Ranking nanobody variants against a bacterial 4a-hydroxytetrahydrobiopterin dehydratase

The starting design is a nanobody (VHH) of 117 residues that sits with all three CDRs against a bacterial 4a-hydroxytetrahydrobiopterin dehydratase. Every structure and outcome here is a computed prediction, and nothing is measured at the bench.

Target sequence: MSAQSVSELRQKKCLPCEGGVDPYTPDQVAQQLKQLAGWQVVNQGQRIRKEWVVKNFMAGIDFFNRCAEVAEADGHHPDLHIVGYRNVAVELWTHAIGGLSENDFILAAKIDALPIELKKTT

Starting design: QLQLVESGGGLVQAGGSMRLSCAASGSIRDYQMGWHRQAPGKQRELVAAIWDKYTLYDDSVKGRFTISRDNTKNTVYLQMNSLKVEDTAVYYCARTVDSNGEEYDYWGQGTQVTVSS

Predicted structure:
């Protein structure tokens, strides 16, 4: 029962993940996502994804530049999507194991801490 | 529970400078911290946010305000330069859990900043 808090995840650095490490099980993913609001399981349990509607195109670019800096520092990289000029999404998975590793959740927790300019709701 | 206490507000002449401080009763290292303000008759608005080395500023304050933090003192600062009458507001410090910026789990009581012409 080892779901980590966002504080615990944010204190870690991603480690190189070479093959031979088992992916998180569906139960482990479900427990970990209780700590990570807005992240959804996608691709039959192999990826996690979060979406935002940002203020404008440059808000999305600025957010993704911050994501890129965090990803480069940790050596683990997300898929970044901007569609319809202000609909942004981040997807995380670990290629070497074809699924989810601790690195995916570490990076998700750090991305959640980044400043972002969102579209205001009514 | 975490407490946030703002200080440094007061009356300042337009064009002047002021530095606000937000002291936290516990660690803020792993959390985004932000300054918000609320002018009379207006909704509270984000002014600046910081996590680690990453910052965000409202367009109205870019180039004039600087957010910073000292994790060893559990303190967040807002340096305000070239102040305008439009900057008059109560300024609040807040901590947030996630990047949406709308889910703050702790707020300070606020400090008044008044800019006279």
């Amino acid at each position: 029962m080892s779901a980590q808090s966002v504080s615990e995840l944010r204190q870690k650095k991603c480690l190189p993940c070479e093959g031979g490490v088992d992916p998180y099980t569906p139960d482990q993913v479900a427990q970990q996502l209780k700590q990570l609001a807005g992240w959804q399981v996608v691709n039959q349990g192999q990826r996690i994804r979060k979406e935002w509607v940002v203020k404008n195109f440059m808000a999305g670019i600025d957010f993704f530049n911050r994501c890129a800096e965090v990803a480069e520092a940790d050596g683990h990289h997300p898929d970044l999507h901007i569609v319809g000029y202000r609909n942004v999404a981040v997807e995380l998975w670990t290629h070497a194991i074809g699924g989810l590793s601790e690195n995916d959740f570490i990076l998700a927790a750090k991305i959640d801490a980044l400043p972002i300019e969102l579209k205001k709701t009514t | 529970q975490l407490q946030l206490v703002e200080s440094g507000g007061g009356l300042v002449q337009a064009g002047g400078s002021m530095r606000l401080s937000c002291a936290a009763s516990g660690s803020i290292r792993d959390y985004q911290m932000g300054w918000h303000r609320q002018a009379p008759g207006k909704q509270r608005e984000l002014v600046a946010a910081i996590w680690d080395k990453y910052t965000l500023y409202d367009d109205s304050v870019k180039g004039r305000f600087t957010i910073s933090r000292d994790n060893t003192k559990n303190t967040v600062y807002l340096q305000m330069n070239s102040l305008k009458v439009e900057d008059t507001a109560v300024y609040y410090c807040a901590r947030t859990v996630d990047s949406n910026g709308e889910e703050y789990d702790y707020w300070g009581q606020g400090t008044q900043v008044t800019v006279s012409s």

Numbering runs sequentially along each chain and follows no antibody scheme. In the binder's CDR2, W51 rests on target K110, A113 and L114, Y54 covers target R66, E69, V70, L114 and P115, and L56 lies along target P115 to E117. Salt bridges join binder K53 to target E69 and binder D59 to target K55. In CDR1, D30 hydrogen-bonds to target S7 and Q11, and Q32 to the backbone of target A113. CDR3 reaches target R10, W52, D112 and L114. This design is the first running best.

1. Problem: What happens when the binder takes W51→G in CDR2 and S99→T in CDR3? Solution: The candidate ranks far worse than the running best. Glycine removes the ring that covers target K110, A113 and L114, while threonine adds a methyl branch where binder S99 shares a backbone hydrogen bond with target D112. The candidate cannot be placed reliably on the target, and this pair alone does not separate the two effects.

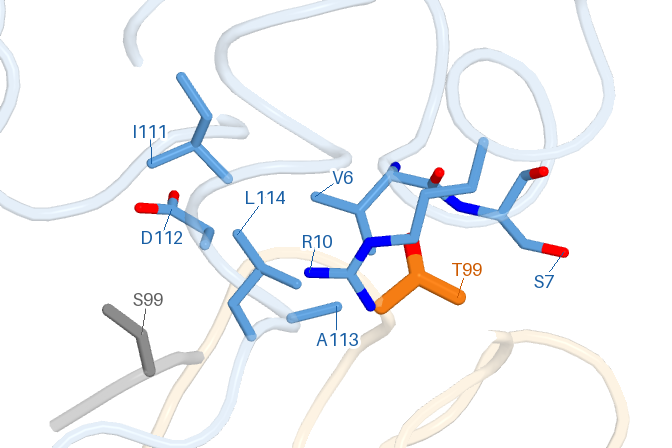
S99→T is overlaid on the earlier pose near target R10, D112 and L114, with the old side chain gray, the new one orange and target residues blue. Dashes in these pictures mark polar contacts in a single prediction; a bond that most other predictions lack is treated as absent in the text.

2. Problem: How does the binder fare with W51→G alone? Solution: It scores far below the running best, again without a dependable pose. Losing the tryptophan is therefore enough for a large drop, probably because glycine has no side chain to cover the nonpolar surface of target A113 and L114.

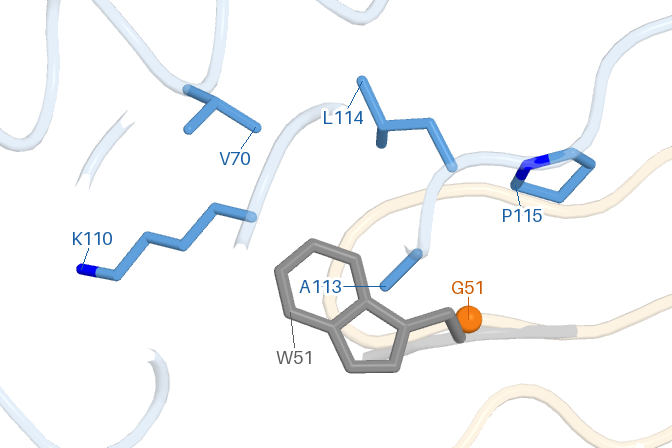
W51→G is overlaid on the earlier pose among target V70, K110, A113, L114 and P115.

3. Problem: What do T96→G and E102→Y, both in CDR3, do together? Solution: The candidate ranks better and becomes the running best, so both changes carry forward. Binder E102 has no lasting contact, whereas Y102 leans on target L118. Position 96 makes no steady contact before or after. Nearby, binder D98 gains target V6, and binder S99 gains target L36 and a hydrogen bond to the backbone of target A37. The backbone hydrogen bonds from binder V97 to target R10 and from binder S99 to target D112 disappear. An aromatic ring suits a leucine, and glycine may let the loop resettle, but neither change can be credited alone.

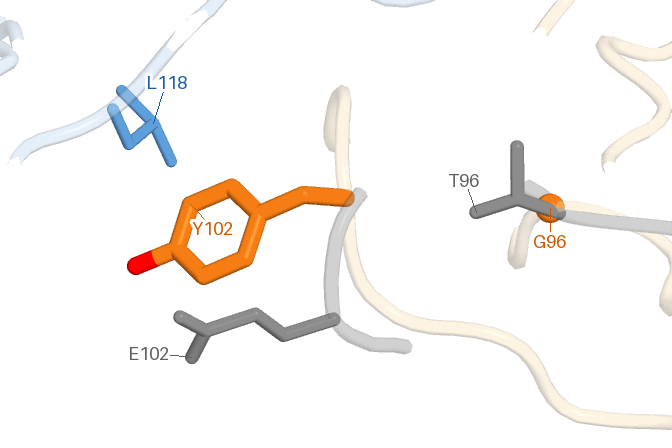
E102→Y and T96→G are shown with target L118.

4. Problem: Where does A49→W in CDR2 rank? Solution: The change is computed to be strongly unfavorable. In the running best, the methyl group of binder A49 sits against target P115. With tryptophan, no convincing arrangement of the complex emerges, which suggests that the space beside the proline cannot hold so large a ring.

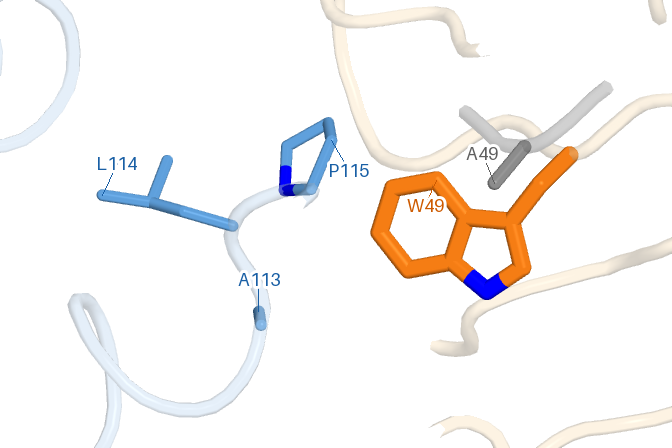
A49→W is shown beside target A113, L114 and P115.

5. Problem: What follows from S99→R and Y102→I in CDR3? Solution: This candidate scores far below the running best. Before the changes, binder S99 nestles against target L36 and A37, and binder Y102 touches target L118. Afterward the pose is too uncertain to read. Arginine may be too long for the serine's niche, or isoleucine may lack the tyrosine's reach, and the two explanations cannot be told apart.

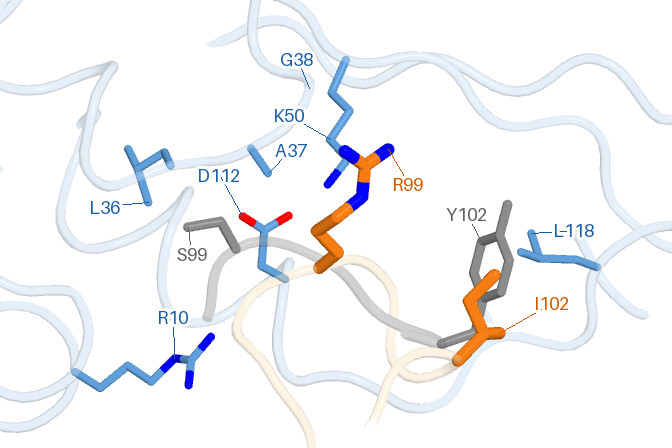
S99→R and Y102→I appear with target L36, A37, D112 and L118.

6. Problem: How do Q32→W in CDR1 and Y102→V in CDR3 compare with the running best? Solution: Together they rank far worse. Binder Q32 hydrogen-bonds to the backbone of target A113 and L114, a role that a bulky indole would probably fill poorly. Valine also removes the ring that meets target L118. The candidate has no trustworthy placement, and either change could be responsible.

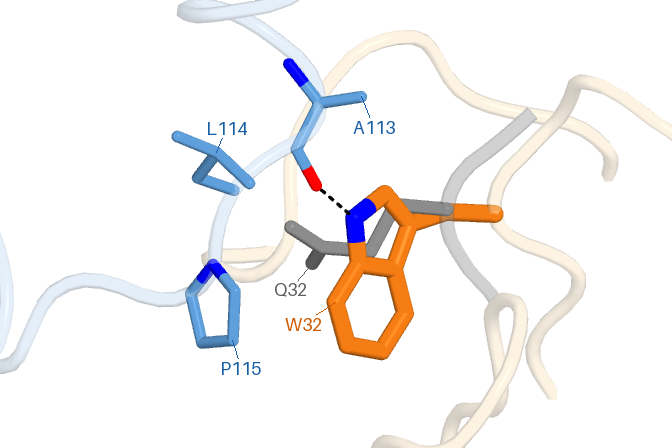
Q32→W is shown next to target A113, L114 and P115.

7. Problem: What is the effect of Y54→D in CDR2? Solution: It is computed to be highly unfavorable. The binder's tyrosine spans R66, E69 and V70 on a target helix and L114 in a target loop, whereas the aspartate candidate finds no reliable pose. A likely reason is that aspartate gives up this broad packing and brings a negative charge toward target E69.

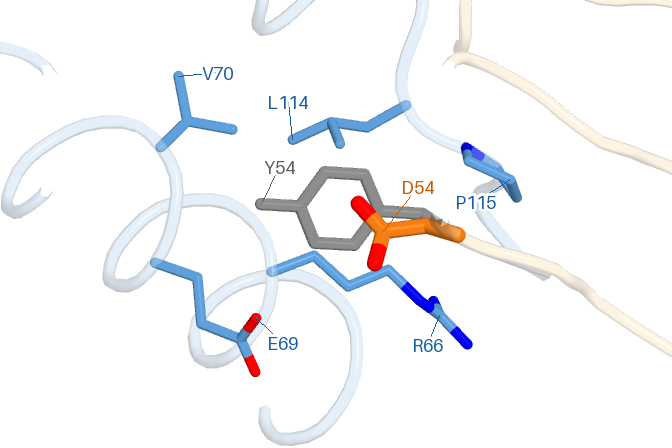
Y54→D is overlaid on the earlier pose with target R66, E69, V70, L114 and P115.

8. Problem: How does A49→I in CDR2 fare? Solution: The candidate ranks far worse than the running best. Isoleucine keeps the alanine's contact with target P115, and binder Y54 gains a hydrogen bond to target E69. However, binder W51 loses target R10, and binder S99 loses target L36 and its bond to target A37. The extra bulk seems to shift the nanobody, so a contact kept locally may come at a cost elsewhere.

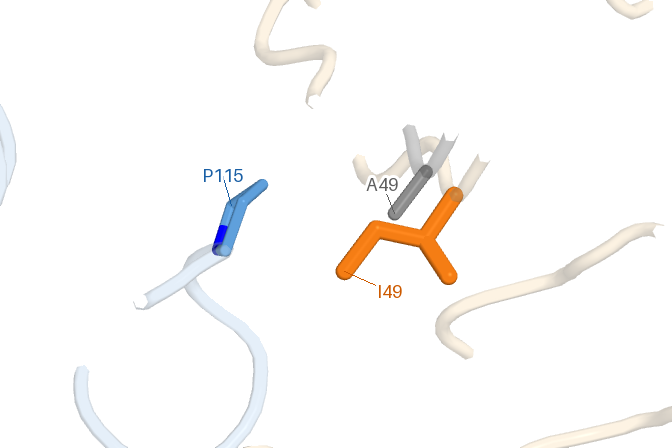
A49→I is shown with target P115.

9. Problem: What comes of W51→F in CDR2 with N100→L in CDR3? Solution: The pair scores below the running best. Binder W51 reaches target R10, K110, A113 and L114, while F51 meets only target A113 and P115. Binder position 100 merely grazes the target with either residue. Elsewhere, a new salt bridge from binder D58 to target K120 comes with losses that include binder Y54 against target V70. The smaller ring plausibly fills the site less well, although the leucine may also contribute.

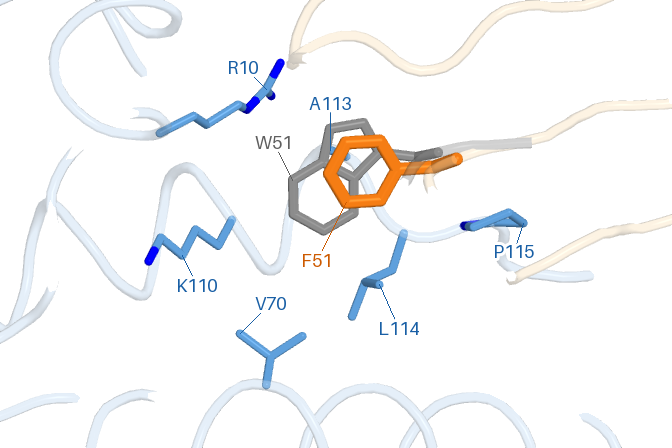
W51→F appears among target R10, K110, A113, L114 and P115.

10. Problem: Where does D30→S in CDR1 rank? Solution: It scores above the running best and is carried forward. Serine keeps the aspartate's hydrogen bond and packing with target S7, along with the backbone hydrogen bond to target R10, but lets go of target Q11. Binder Y102 also gains contact with target W52. A small neutral side chain may sit more easily against this helix than a charged one, though the local contacts do not explain the gain.

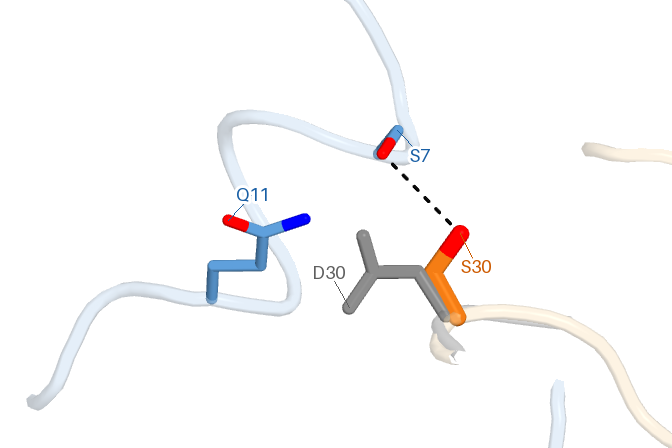
D30→S is shown with target S7 and Q11.

11. Problem: What happens with A49→Y and K53→R, both in CDR2? Solution: The combination is computed to be strongly unfavorable. Binder Y49 keeps target P115 and adds a hydrogen bond to the backbone of target A113. Binder R53 forms a salt bridge with target E69, which K53 only brushes in the running best. Yet binder Q32 loses its bonds to the backbone of target A113 and L114, and binder D98 loses its bond to target R10. Tyrosine may be displacing the glutamine, in keeping with the other bulky residues at position 49, but its effect is not isolated.

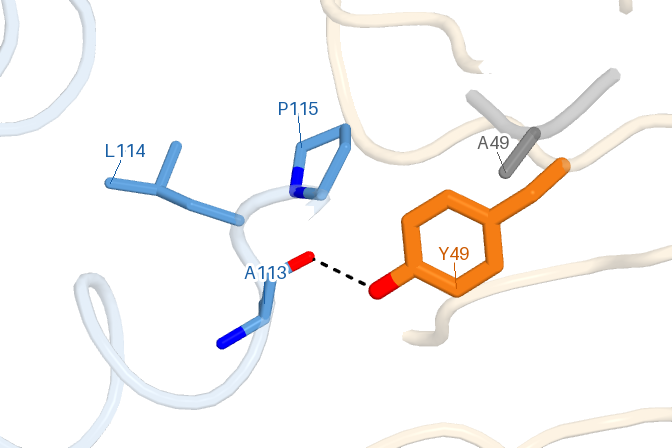
A49→Y is shown beside target A113, L114 and P115.

12. Problem: How does the binder fare with W51→Y in CDR2 and S99→F in CDR3? Solution: It ranks far worse. Tyrosine retains target R10, A113 and L114 but loses target K110. Phenylalanine only skims target D112, whereas the serine hydrogen-bonds to it and to the backbone of target A37. Binder K53 and Y54 gain bonds to target E69, but binder S30 loses its bond to target S7, and binder Q32 loses its hold on the target backbone. The lost hydrogen bonds may outweigh the gains, with neither change singled out.

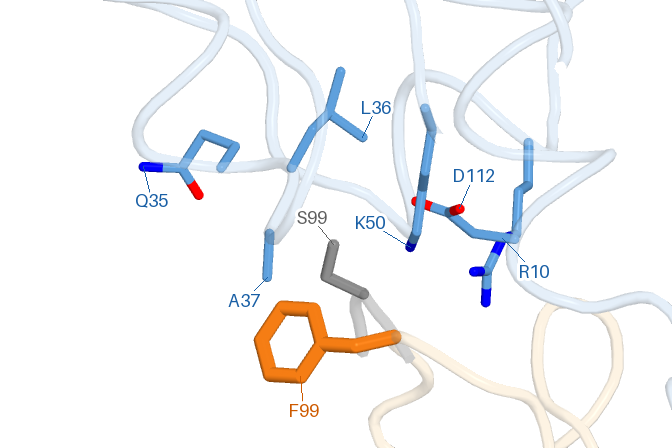
S99→F appears with target R10, Q35, L36, A37, K50 and D112.

13. Problem: What does K53→T in CDR2 do? Solution: The candidate scores far below the running best and has no well-defined pose. Binder K53 makes only glancing contact with target E69, so the contacts do not account for a drop this large. Its positive charge may matter at a distance, or a branched threonine may alter the CDR2 turn.

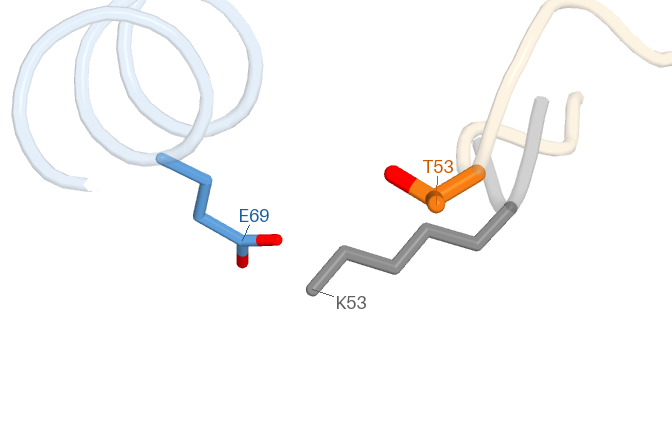
K53→T is overlaid on the earlier pose near target E69.

14. Problem: How does A49→G in CDR2 compare with the running best? Solution: This change ranks far worse. It removes the methyl group that touches target P115, and the predicted placement becomes unreliable. Glycine may leave a gap or loosen the backbone. Since larger residues also fare badly here, the site appears closely matched to alanine.

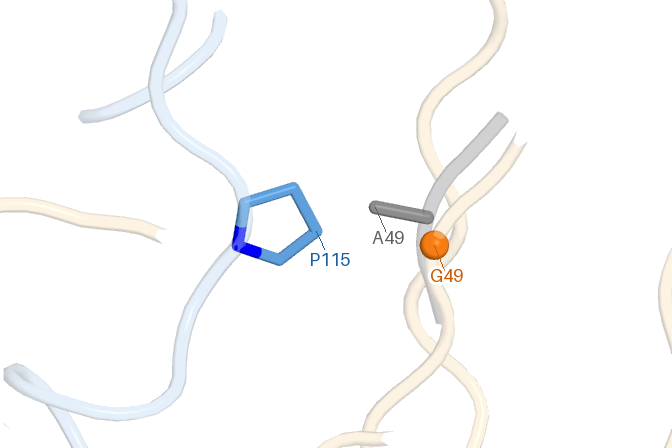
A49→G is shown with target P115.

15. Problem: What results from S30→D in CDR1 with D98→P in CDR3? Solution: The pair is computed to be highly unfavorable. Binder D30 engages target Q11 in place of target S7. Proline keeps the backbone hydrogen bond to target R10 but loses target V6, and the neighboring binder S99 loses its bonds to target A37 and D112. Aspartate at position 30 already ranks worse than serine, and proline may add to the cost by stiffening CDR3.

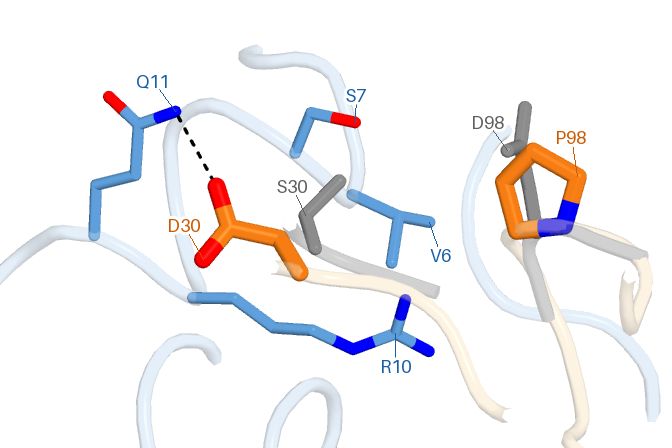
S30→D and D98→P appear with target V6, S7, R10 and Q11.

16. Problem: What is the effect of Q32→V in CDR1? Solution: It scores far below the running best. The glutamine's amide hydrogen-bonds to the backbone of target A113 and L114, which a short nonpolar side chain cannot do. No dependable pose remains, suggesting that these bonds help to position the nanobody.

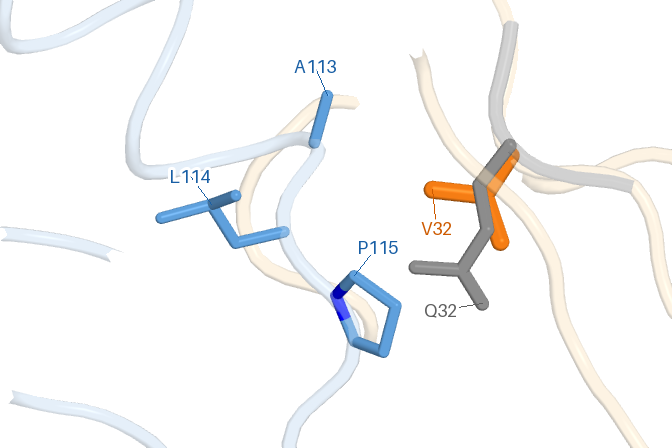
Q32→V is overlaid on the earlier pose beside target A113, L114 and P115.

The overall best is candidate 10, which carries D30→S, T96→G and E102→Y. It ranks far better than the starting design, and its interface is predicted with moderate confidence.

Final design: QLQLVESGGGLVQAGGSMRLSCAASGSIRSYQMGWHRQAPGKQRELVAAIWDKYTLYDDSVKGRFTISRDNTKNTVYLQMNSLKVEDTAVYYCARGVDSNGYEYDYWGQGTQVTVSS

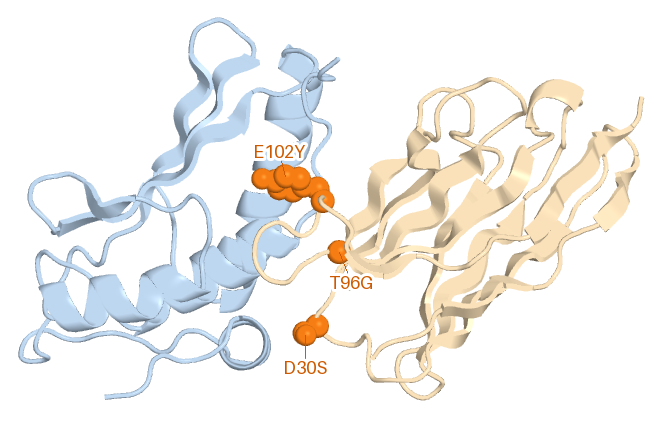
The whole final complex shows the target in pale blue and the binder in pale orange, with side chains that differ from the start as orange spheres.

The predictions favor a binder that fits closely around the target stretch from K110 to L118. In CDR2, that means tryptophan at 51 over target A113 and L114, tyrosine at 54 against the target helix bearing R66 to V70, and alanine at 49 beside target P115. Lysine is preferred to threonine at 53, although its contacts do not show why. In CDR1, the predictions favor glutamine at 32 to bond with the target backbone and a small, neutral serine at 30 beside target S7. In CDR3, they favor glycine at 96 together with tyrosine at 102, whose ring meets target W52, I116 and L118. The best design also keeps a small hydrogen-bonding serine at 99, though replacements there appear only alongside other changes.

The changes to avoid, by the same predictions, are larger or smaller residues at binder position 49, less ring surface at 51, aspartate at 54 and nonpolar residues at 32. A new salt bridge or hydrogen bond is no assurance of a better rank when established contacts are lost elsewhere.